# Designing a minibinder for a Gp53 family protein from Bifidobacterium

Target sequence: MRIELTVDVPPAHWVTENGPHGSHWALSRKRRALKELGYLRCLNGARGVHMAKAHVTAYVQYPSNNRADPTNAGPTAKPIIDGFTWAGLWLDDDSAHVLGPDFRREQGTTGVKGLHRIRFVVEDASAVAVGREA

Starting binder: MIEMKVIPVKEDSLLIHVDEGDSKDLIALTKEDLKNPEAQEEIRKYFKSEKQFEEFMKLLREMFDKGSKDPVVFRVN

Modelled complex:
Amino acid sequence: MRIELTVDVPPAHWVTENGPHGSHWALSRKRRALKELGYLRCLNGARGVHMAKAHVTAYVQYPSNNRADPTNAGPTAKPIIDGFTWAGLWLDDDSAHVLGPDFRREQGTTGVKGLHRIRFVVEDASAVAVGREA
Amino acid sequence: MIEMKVIPVKEDSLLIHVDEGDSKDLIALTKEDLKNPEAQEEIRKYFKSEKQFEEFMKLLREMFDKGSKDPVVFRVN
């Protein structure tokens, strides 16, 4: 089973490790907003879906043709994925249940100033690998 | 014109999508946050009218008190 969950991230909520940090309270609120965004997106795009184990690829689309490494989306993607956990997509987002996210760069710009977009491709991994032949 | 779409999240949170036309924002609020001056100021910056701000704050309190489950749109002039 394969689903796609696409999230538009407003400029103020794009969080990177190297970006400016506001107060601890302000950053905590941004993370909560991203988690709730992910929760709602998952309920609207994958209501009632549960994967015992999943592989996640995050395709990151930037508002400009910059040279940013898509792995800098990690701090933004993490709370969104927490939102998927909240929605019941998997039991927990640890390495026993979630492989990845693997970050890729999406081609083209979002076409909207300051807006980032992340397309999460979520694939059922519970039946993918057999460690030995029976 | 600014549009506030207020979306209930579970029993205890509201997510506000702010649309200013060419700019967007998100504000996540718990019932406790409504009493927090910093959260109030984050909301207040979108309002020029004290009356409209108080109407919006009343709406948010009512949505928490009633346990609203449906989104509400509030337009700021």
């Amino acid at each position: 089973m394969r689903i796609e969950l696409t999230v538009d991230v407003p400029p103020a909520h794009w969080v990177t490790e190297n970006g400016p940090h506001g107060s601890h309270w302000a950053l905590s609120r941004k993370r909560r907003a991203l988690k709730e965004l992910g929760y709602l997106r998952c309920l609207n795009g994958a209501r009632g879906v549960h994967m015992a184990k999943a592989h996640v690829t995050a395709y990151v689309q930037y508002p400009s043709n910059n040279r940013a490494d898509p792995t800098n989306a990690g701090p933004t993607a993490k709370p969104i994925i927490d939102g998927f956990t909240w929605a019941g997509l998997w039991l927990d987002d640890d390495s026993a249940h979630v492989l990845g996210p693997d970050f890729r760069r999406e081609q083209g710009t979002t076409g909207v100033k300051g807006l980032h977009r992340i397309r999460f491709v979520v694939e059922d991994a519970s039946a993918v690998a057999v460690g030995r032949e029976a | 014109m600014i549009e506030m779409k207020v979306i209930p999240v579970k029993e205890d949170s509201l997510l506000i999508h702010v649309d200013e036309g060419d700019s967007k924002d998100l504000i996540a609020l718990t019932k406790e946050d409504l009493k927090n001056p910093e959260a109030q100021e984050e909301i207040r910056k979108y309002f020029k009218s004290e009356k409209q701000f108080e109407e919006f704050m009343k709406l948010l309190r009512e949505m928490f008190d009633k346990g609203s489950k449906d989104p509400v749109v509030f337009r700021v002039n």

Every structure here is computed, and every statement about binding is inferred from those structures rather than measured.

## Round 1: S to A at position 13, L to V at 15, D to P at 25, D to I at 33

Binder S13 hydrogen-bonds to target E36, L15 rests against target A33 and E36, D25 grazes the target, and D33 pairs with target R32. Would you expect these substitutions to help?

No, they should hinder engagement greatly, and the starting design remains the current lead. No reliable complex emerges. Removing two polar anchors and putting proline in a strand could each contribute.

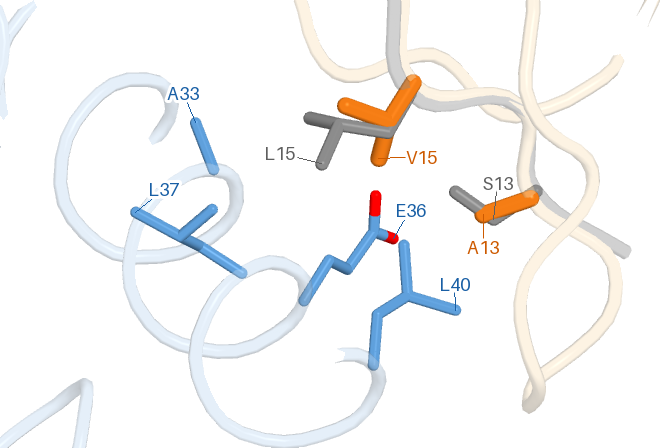
L to V at position 15 and S to A at 13, overlaid on the earlier pose near target A33, E36, L37 and L40, with old side chains gray, new ones orange and target residues blue. The close-ups each come from a single predicted structure, whose polar contacts are dashed; a bond that most other predictions lack is treated as absent in the text.

## Round 2: K to L at position 10

Binder loop residue K10 lies against target Y39 and W86. If I introduce leucine, does predicted binding go down?

Yes, it drops. Leucine touches the same aromatic rings, so the contacts offer no explanation. Lysine's charge or flexibility may matter.

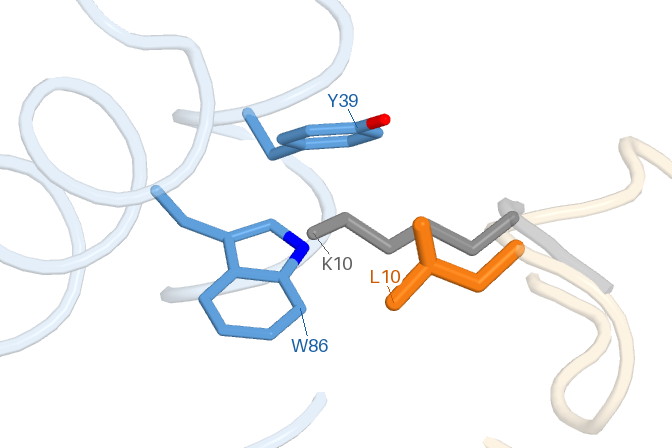
K to L at position 10, beside target Y39 and W86.

## Round 3: K to S at position 24

Binder K24, in the third strand, brushes target P10 and P11. Would serine leave it binding any differently?

Yes, more strongly in the prediction, and this becomes the current lead. Serine brushes the same prolines, leaving the gain unexplained.

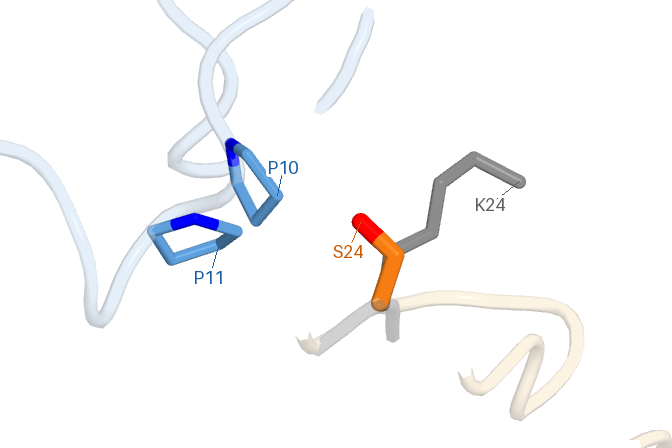
K to S at position 24, beside target P10 and P11.

## Round 4: A to S at position 28

Binder A28, further along that strand, sits against target R32 and A33. Does predicted binding rise with serine?

Yes, it rises sharply, and the substitution is kept. S28 hydrogen-bonds to target R32 and E36 and makes backbone hydrogen bonds with R29 and R32. A hydroxyl probably satisfies these charged neighbors while adding little bulk.

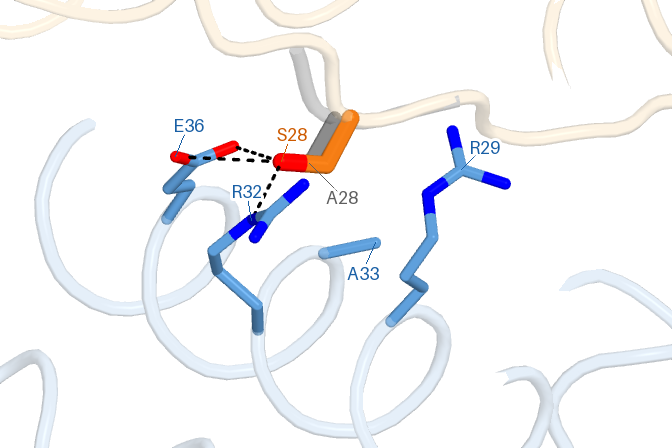
A to S at position 28, among target R29, R32, A33 and E36.

## Round 5: N to Q at position 36

Binder loop residue N36 leans on target W25. Would you expect glutamine to help?

No, predicted engagement seems unaffected, so N36 stays. The longer amide meets the same ring.

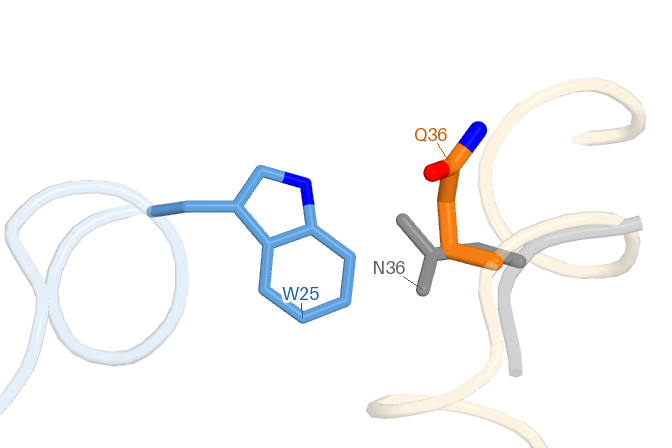
N to Q at position 36, beside target W25.

## Round 6: V to A at position 9, L to A at 26, I to Y at 27, A to V at 39

Binder V9 contacts target E36, Y39, L40 and W86, while L26 contacts target P10 and H13. Binder I27 grazes target R29, and A39 meets target W25. If I introduce all four, does predicted binding go down?

Yes, it drops steeply, with no trustworthy placement. Trimming two hydrophobic contacts is a plausible cause, though no substitution is isolated.

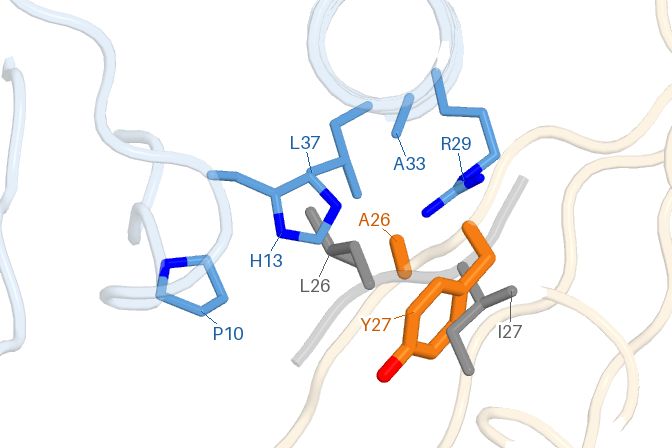
L to A at position 26 and I to Y at 27, near target P10, H13, R29, A33 and L37.

## Round 7: I to Y at position 27, S to H at 28, D to Y at 33, E to Q at 42

Binder I27 skims target R29, S28 holds its hydrogen bonds, D33 pairs with target R29 and R32, and E42 with R29. Would this set bind any differently from the current lead?

Yes, far more weakly by prediction, and the docking is uncertain. The target's arginines lose two acidic partners, and histidine may crowd the serine's site.

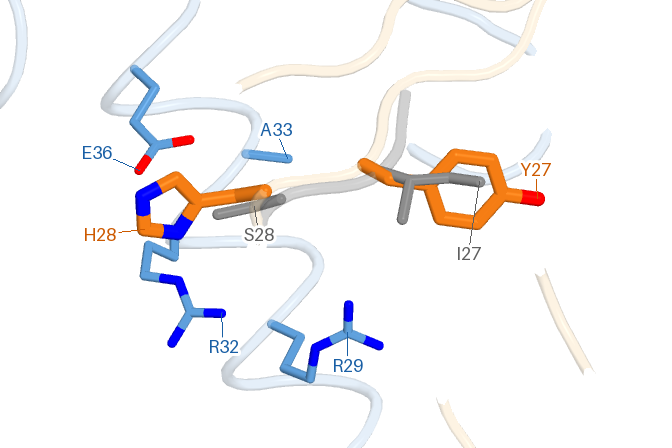
S to H at position 28 and I to Y at 27, overlaid on the earlier pose near target R29, R32, A33 and E36.

## Round 8: P to M at position 8, L to M at 29, E to S at 38, A to G at 39

Binder P8 and L29 touch the target lightly, while E38 and A39, in the second helix, rest on target W25. Does predicted binding rise?

No, it falls. Binder positions 36, 38 and 39 all lose their hold on W25, suggesting that this ring benefits from cover.

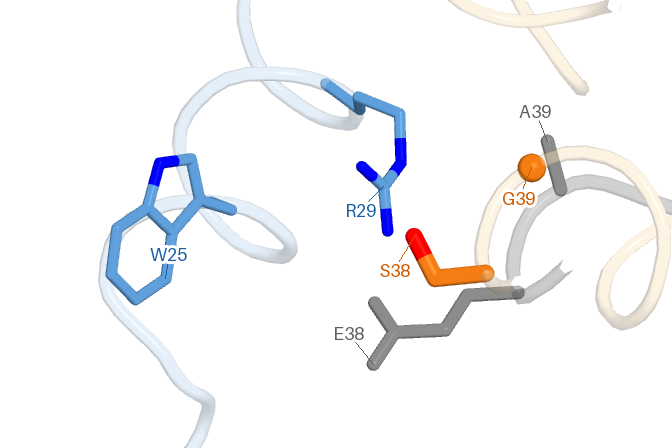
E to S at position 38 and A to G at 39, near target W25 and R29.

## Round 9: V to L at position 9

Binder V9, in the first strand, nestles among target E36, Y39, L40 and W86. Would you expect leucine to help?

No, it should hinder engagement. Leucine loses W86, although binder K10 and E11 gain contacts with it. Valine's compact, strand-favoring shape may fit better.

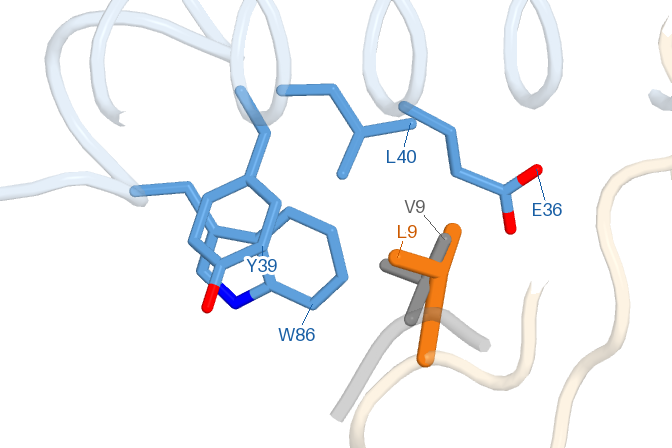
V to L at position 9, among target E36, Y39, L40 and W86.

## Round 10: I to M at position 7, L to Y at 15, S to I at 24, L to N at 26

Binder I7 meets target L40, L15 meets target A33 and E36, S24 grazes target P10, and L26 covers target P10 and H13. If I introduce these, does predicted binding go down?

Yes, by a wide margin. Y15 and I24 gain contacts, but N26 stops packing against H13. A polar residue there may outweigh the additions.

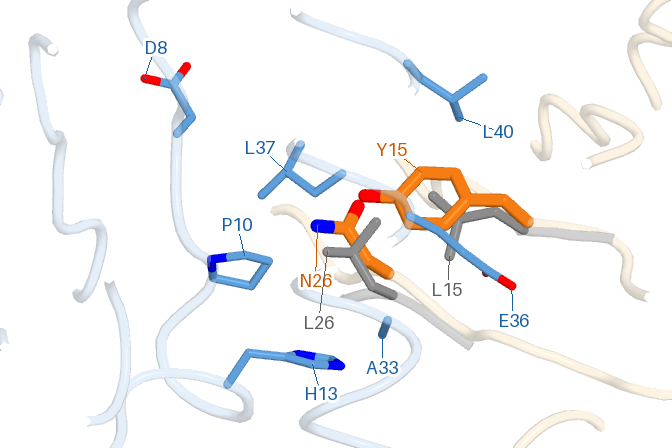
L to Y at position 15 and L to N at 26, near target P10, H13, A33, E36, L37 and L40.

## Round 11: L to A at position 14, L to I at 15, N to D at 36, E to F at 38

Binder L14 brushes target E36, L15 rests on target A33 and E36, and N36 and E38 touch target W25. Would this variant bind any differently?

Yes, much more weakly in the model. I15 loses E36 and D36 leaves W25, though F38 still reaches it. Either loss could matter.

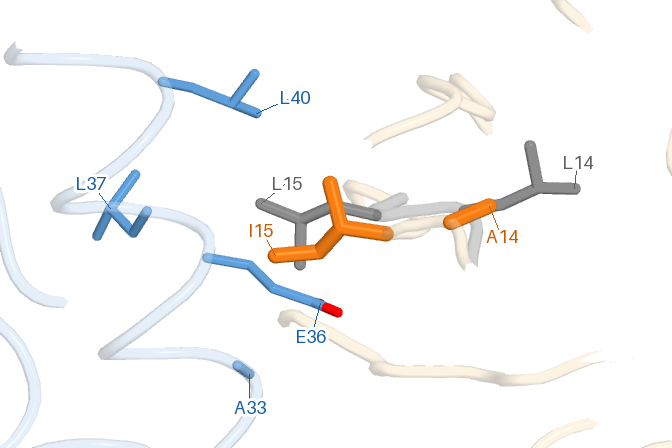
L to I at position 15 and L to A at 14, near target A33, E36, L37 and L40.

## Round 12: D to E at position 25

Binder D25 lightly touches target P10, A12 and H13. Does predicted binding rise with glutamate?

No, it falls heavily. E25 gains a hydrogen bond to H13, while binder S28 stops packing against target R32. The longer side chain may shift the strand, but these changes hardly explain so large a drop.

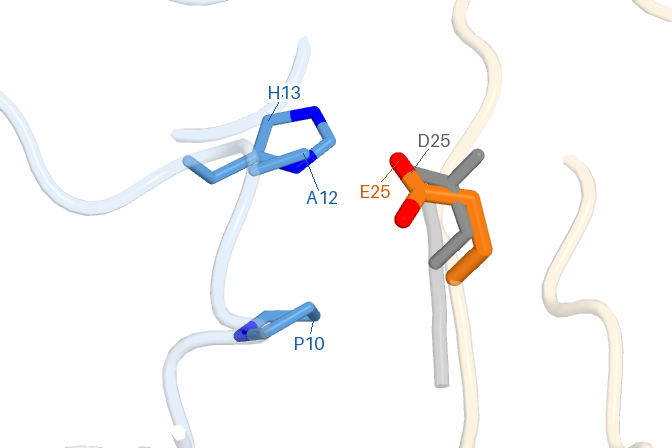
D to E at position 25, beside target P10, A12 and H13.

## Round 13: E to F at position 42

Binder E42, in the second helix, forms a salt bridge with target R29. Would you expect phenylalanine to help?

No, it should hinder engagement. F42 reaches target W25, but the bridge disappears, along with binder S28's backbone bond to R29 and N36's contact with W25. Aromatic packing seems a poor exchange for the charge pair.

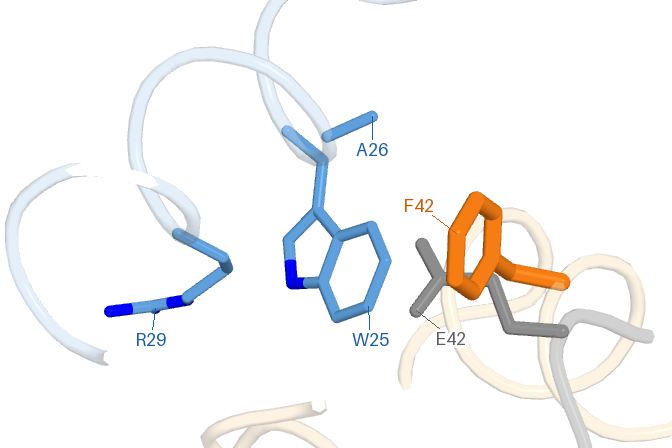
E to F at position 42, near target W25, A26 and R29.

## Round 14: K to F at position 10, L to V at 14, L to M at 26, E to D at 42

Binder K10 contacts target Y39 and W86, L14 grazes target E36, L26 covers target P10 and H13, and E42 pairs with target R29. If I introduce these four, does predicted binding go down?

Yes, it drops. M26 reaches further, to target A33, L34 and L37, but R29 loses its bonds to binder positions 28, 33 and 42. Aspartate may be too short at 42, though it is not tested alone.

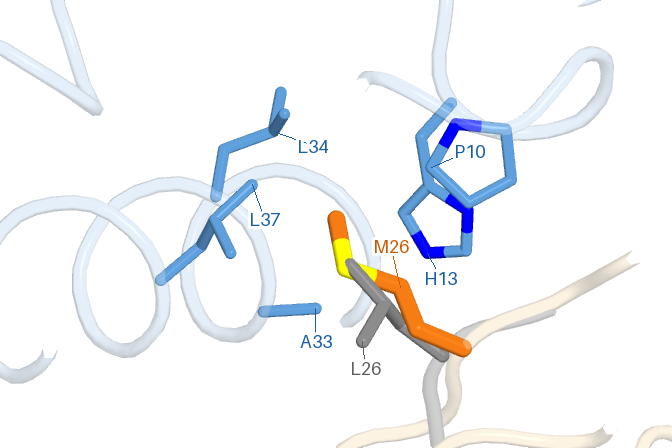
L to M at position 26, among target P10, H13, A33, L34 and L37.

## Round 15: H to E at position 17, L to Q at 29, K to D at 35, N to H at 36

Binder H17 and K35 make no lasting target contact, L29 skims target R29 and R32, and N36 leans on target W25. Would these substitutions change binding?

Yes, it is predicted to be stronger, and all four enter the current lead. E17, in the second strand, forms a salt bridge with target R41, Q29 and H36 touch only lightly, and D35 stays clear. The bridge and a more negative binder plausibly suit this arginine-rich surface, but the credit cannot be divided.

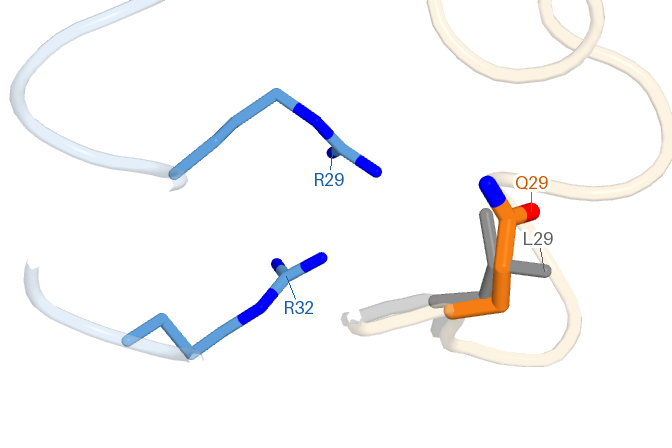
L to Q at position 29, beside target R29 and R32.

## Round 16: I to P at position 7

Binder I7, in the first strand, rests on target L40. Does predicted binding rise with proline?

No, it falls. P7 keeps that contact, but binder V9 loses target E36, Y39 and L40. Proline probably distorts the strand that positions V9.

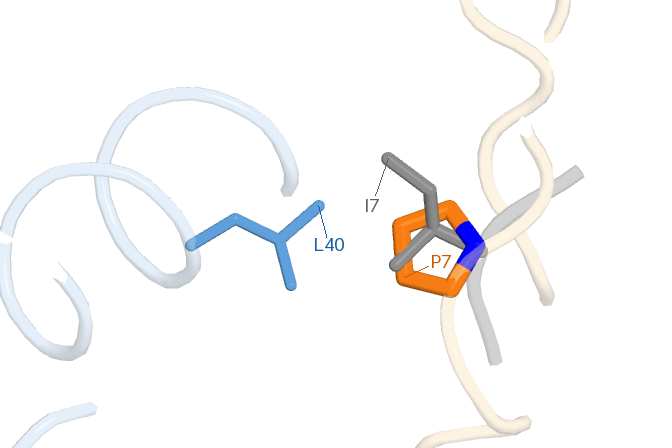
I to P at position 7, beside target L40.

## Round 17: L to N at position 26

Binder L26 lies against target P10, H13 and L37, with a backbone hydrogen bond to H13. Would you expect asparagine to help?

No, it should hinder engagement severely. The backbone bond survives and binder D25 gains a hydrogen bond to H13, but N26 packs only against P10, and binder S24 loses its packing there. This patch apparently needs a hydrophobic side chain, which could also explain round 10.

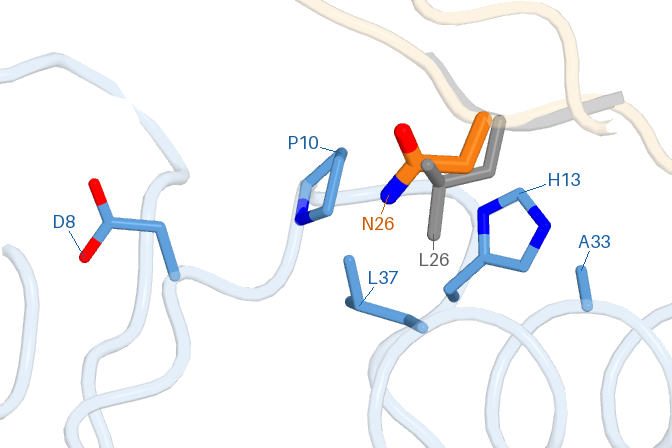
L to N at position 26, near target D8, P10, H13, A33 and L37.

## What this target wants

The best design comes from round 15 and also carries the serines from rounds 3 and 4. It is predicted to bind far better than the start, with a confidently modelled interface.

Final binder: MIEMKVIPVKEDSLLIEVDEGDSSDLISQTKEDLDHPEAQEEIRKYFKSEKQFEEFMKLLREMFDKGSKDPVVFRVN

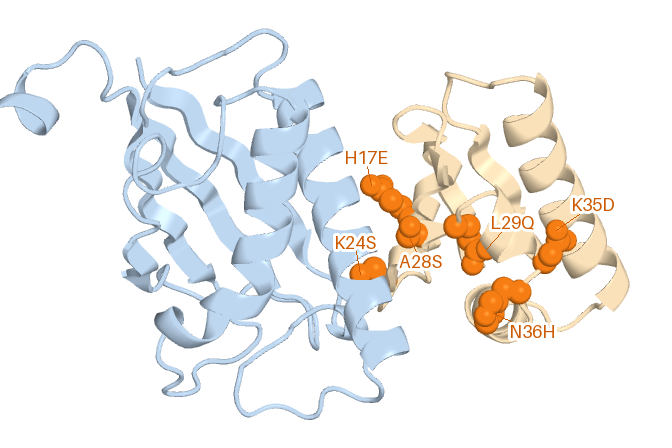
The final complex, with the target pale blue, the binder pale orange and side chains that differ from the start as orange spheres.

The predictions favor hydrophobic strand residues: binder I7, a compact V9 and L15 along the target helix bearing A33 to L40, and L26 against target P10, H13 and L37. Binder K10 suits target Y39 and W86 better than leucine does.

They also favor small polar residues and well-placed acids. Binder S28 bonds to target R29, R32 and E36, S13 bonds to E36, and serine outperforms lysine at binder position 24. Binder D33, E42 and E17 pair with target R29, R32 and R41, while binder E38 covers target W25.

They disfavor proline at binder position 7, leucine at 9, glutamate at 25, asparagine at 26, and giving up the salt bridge at 42. A new contact often fails to pay when an established one is lost.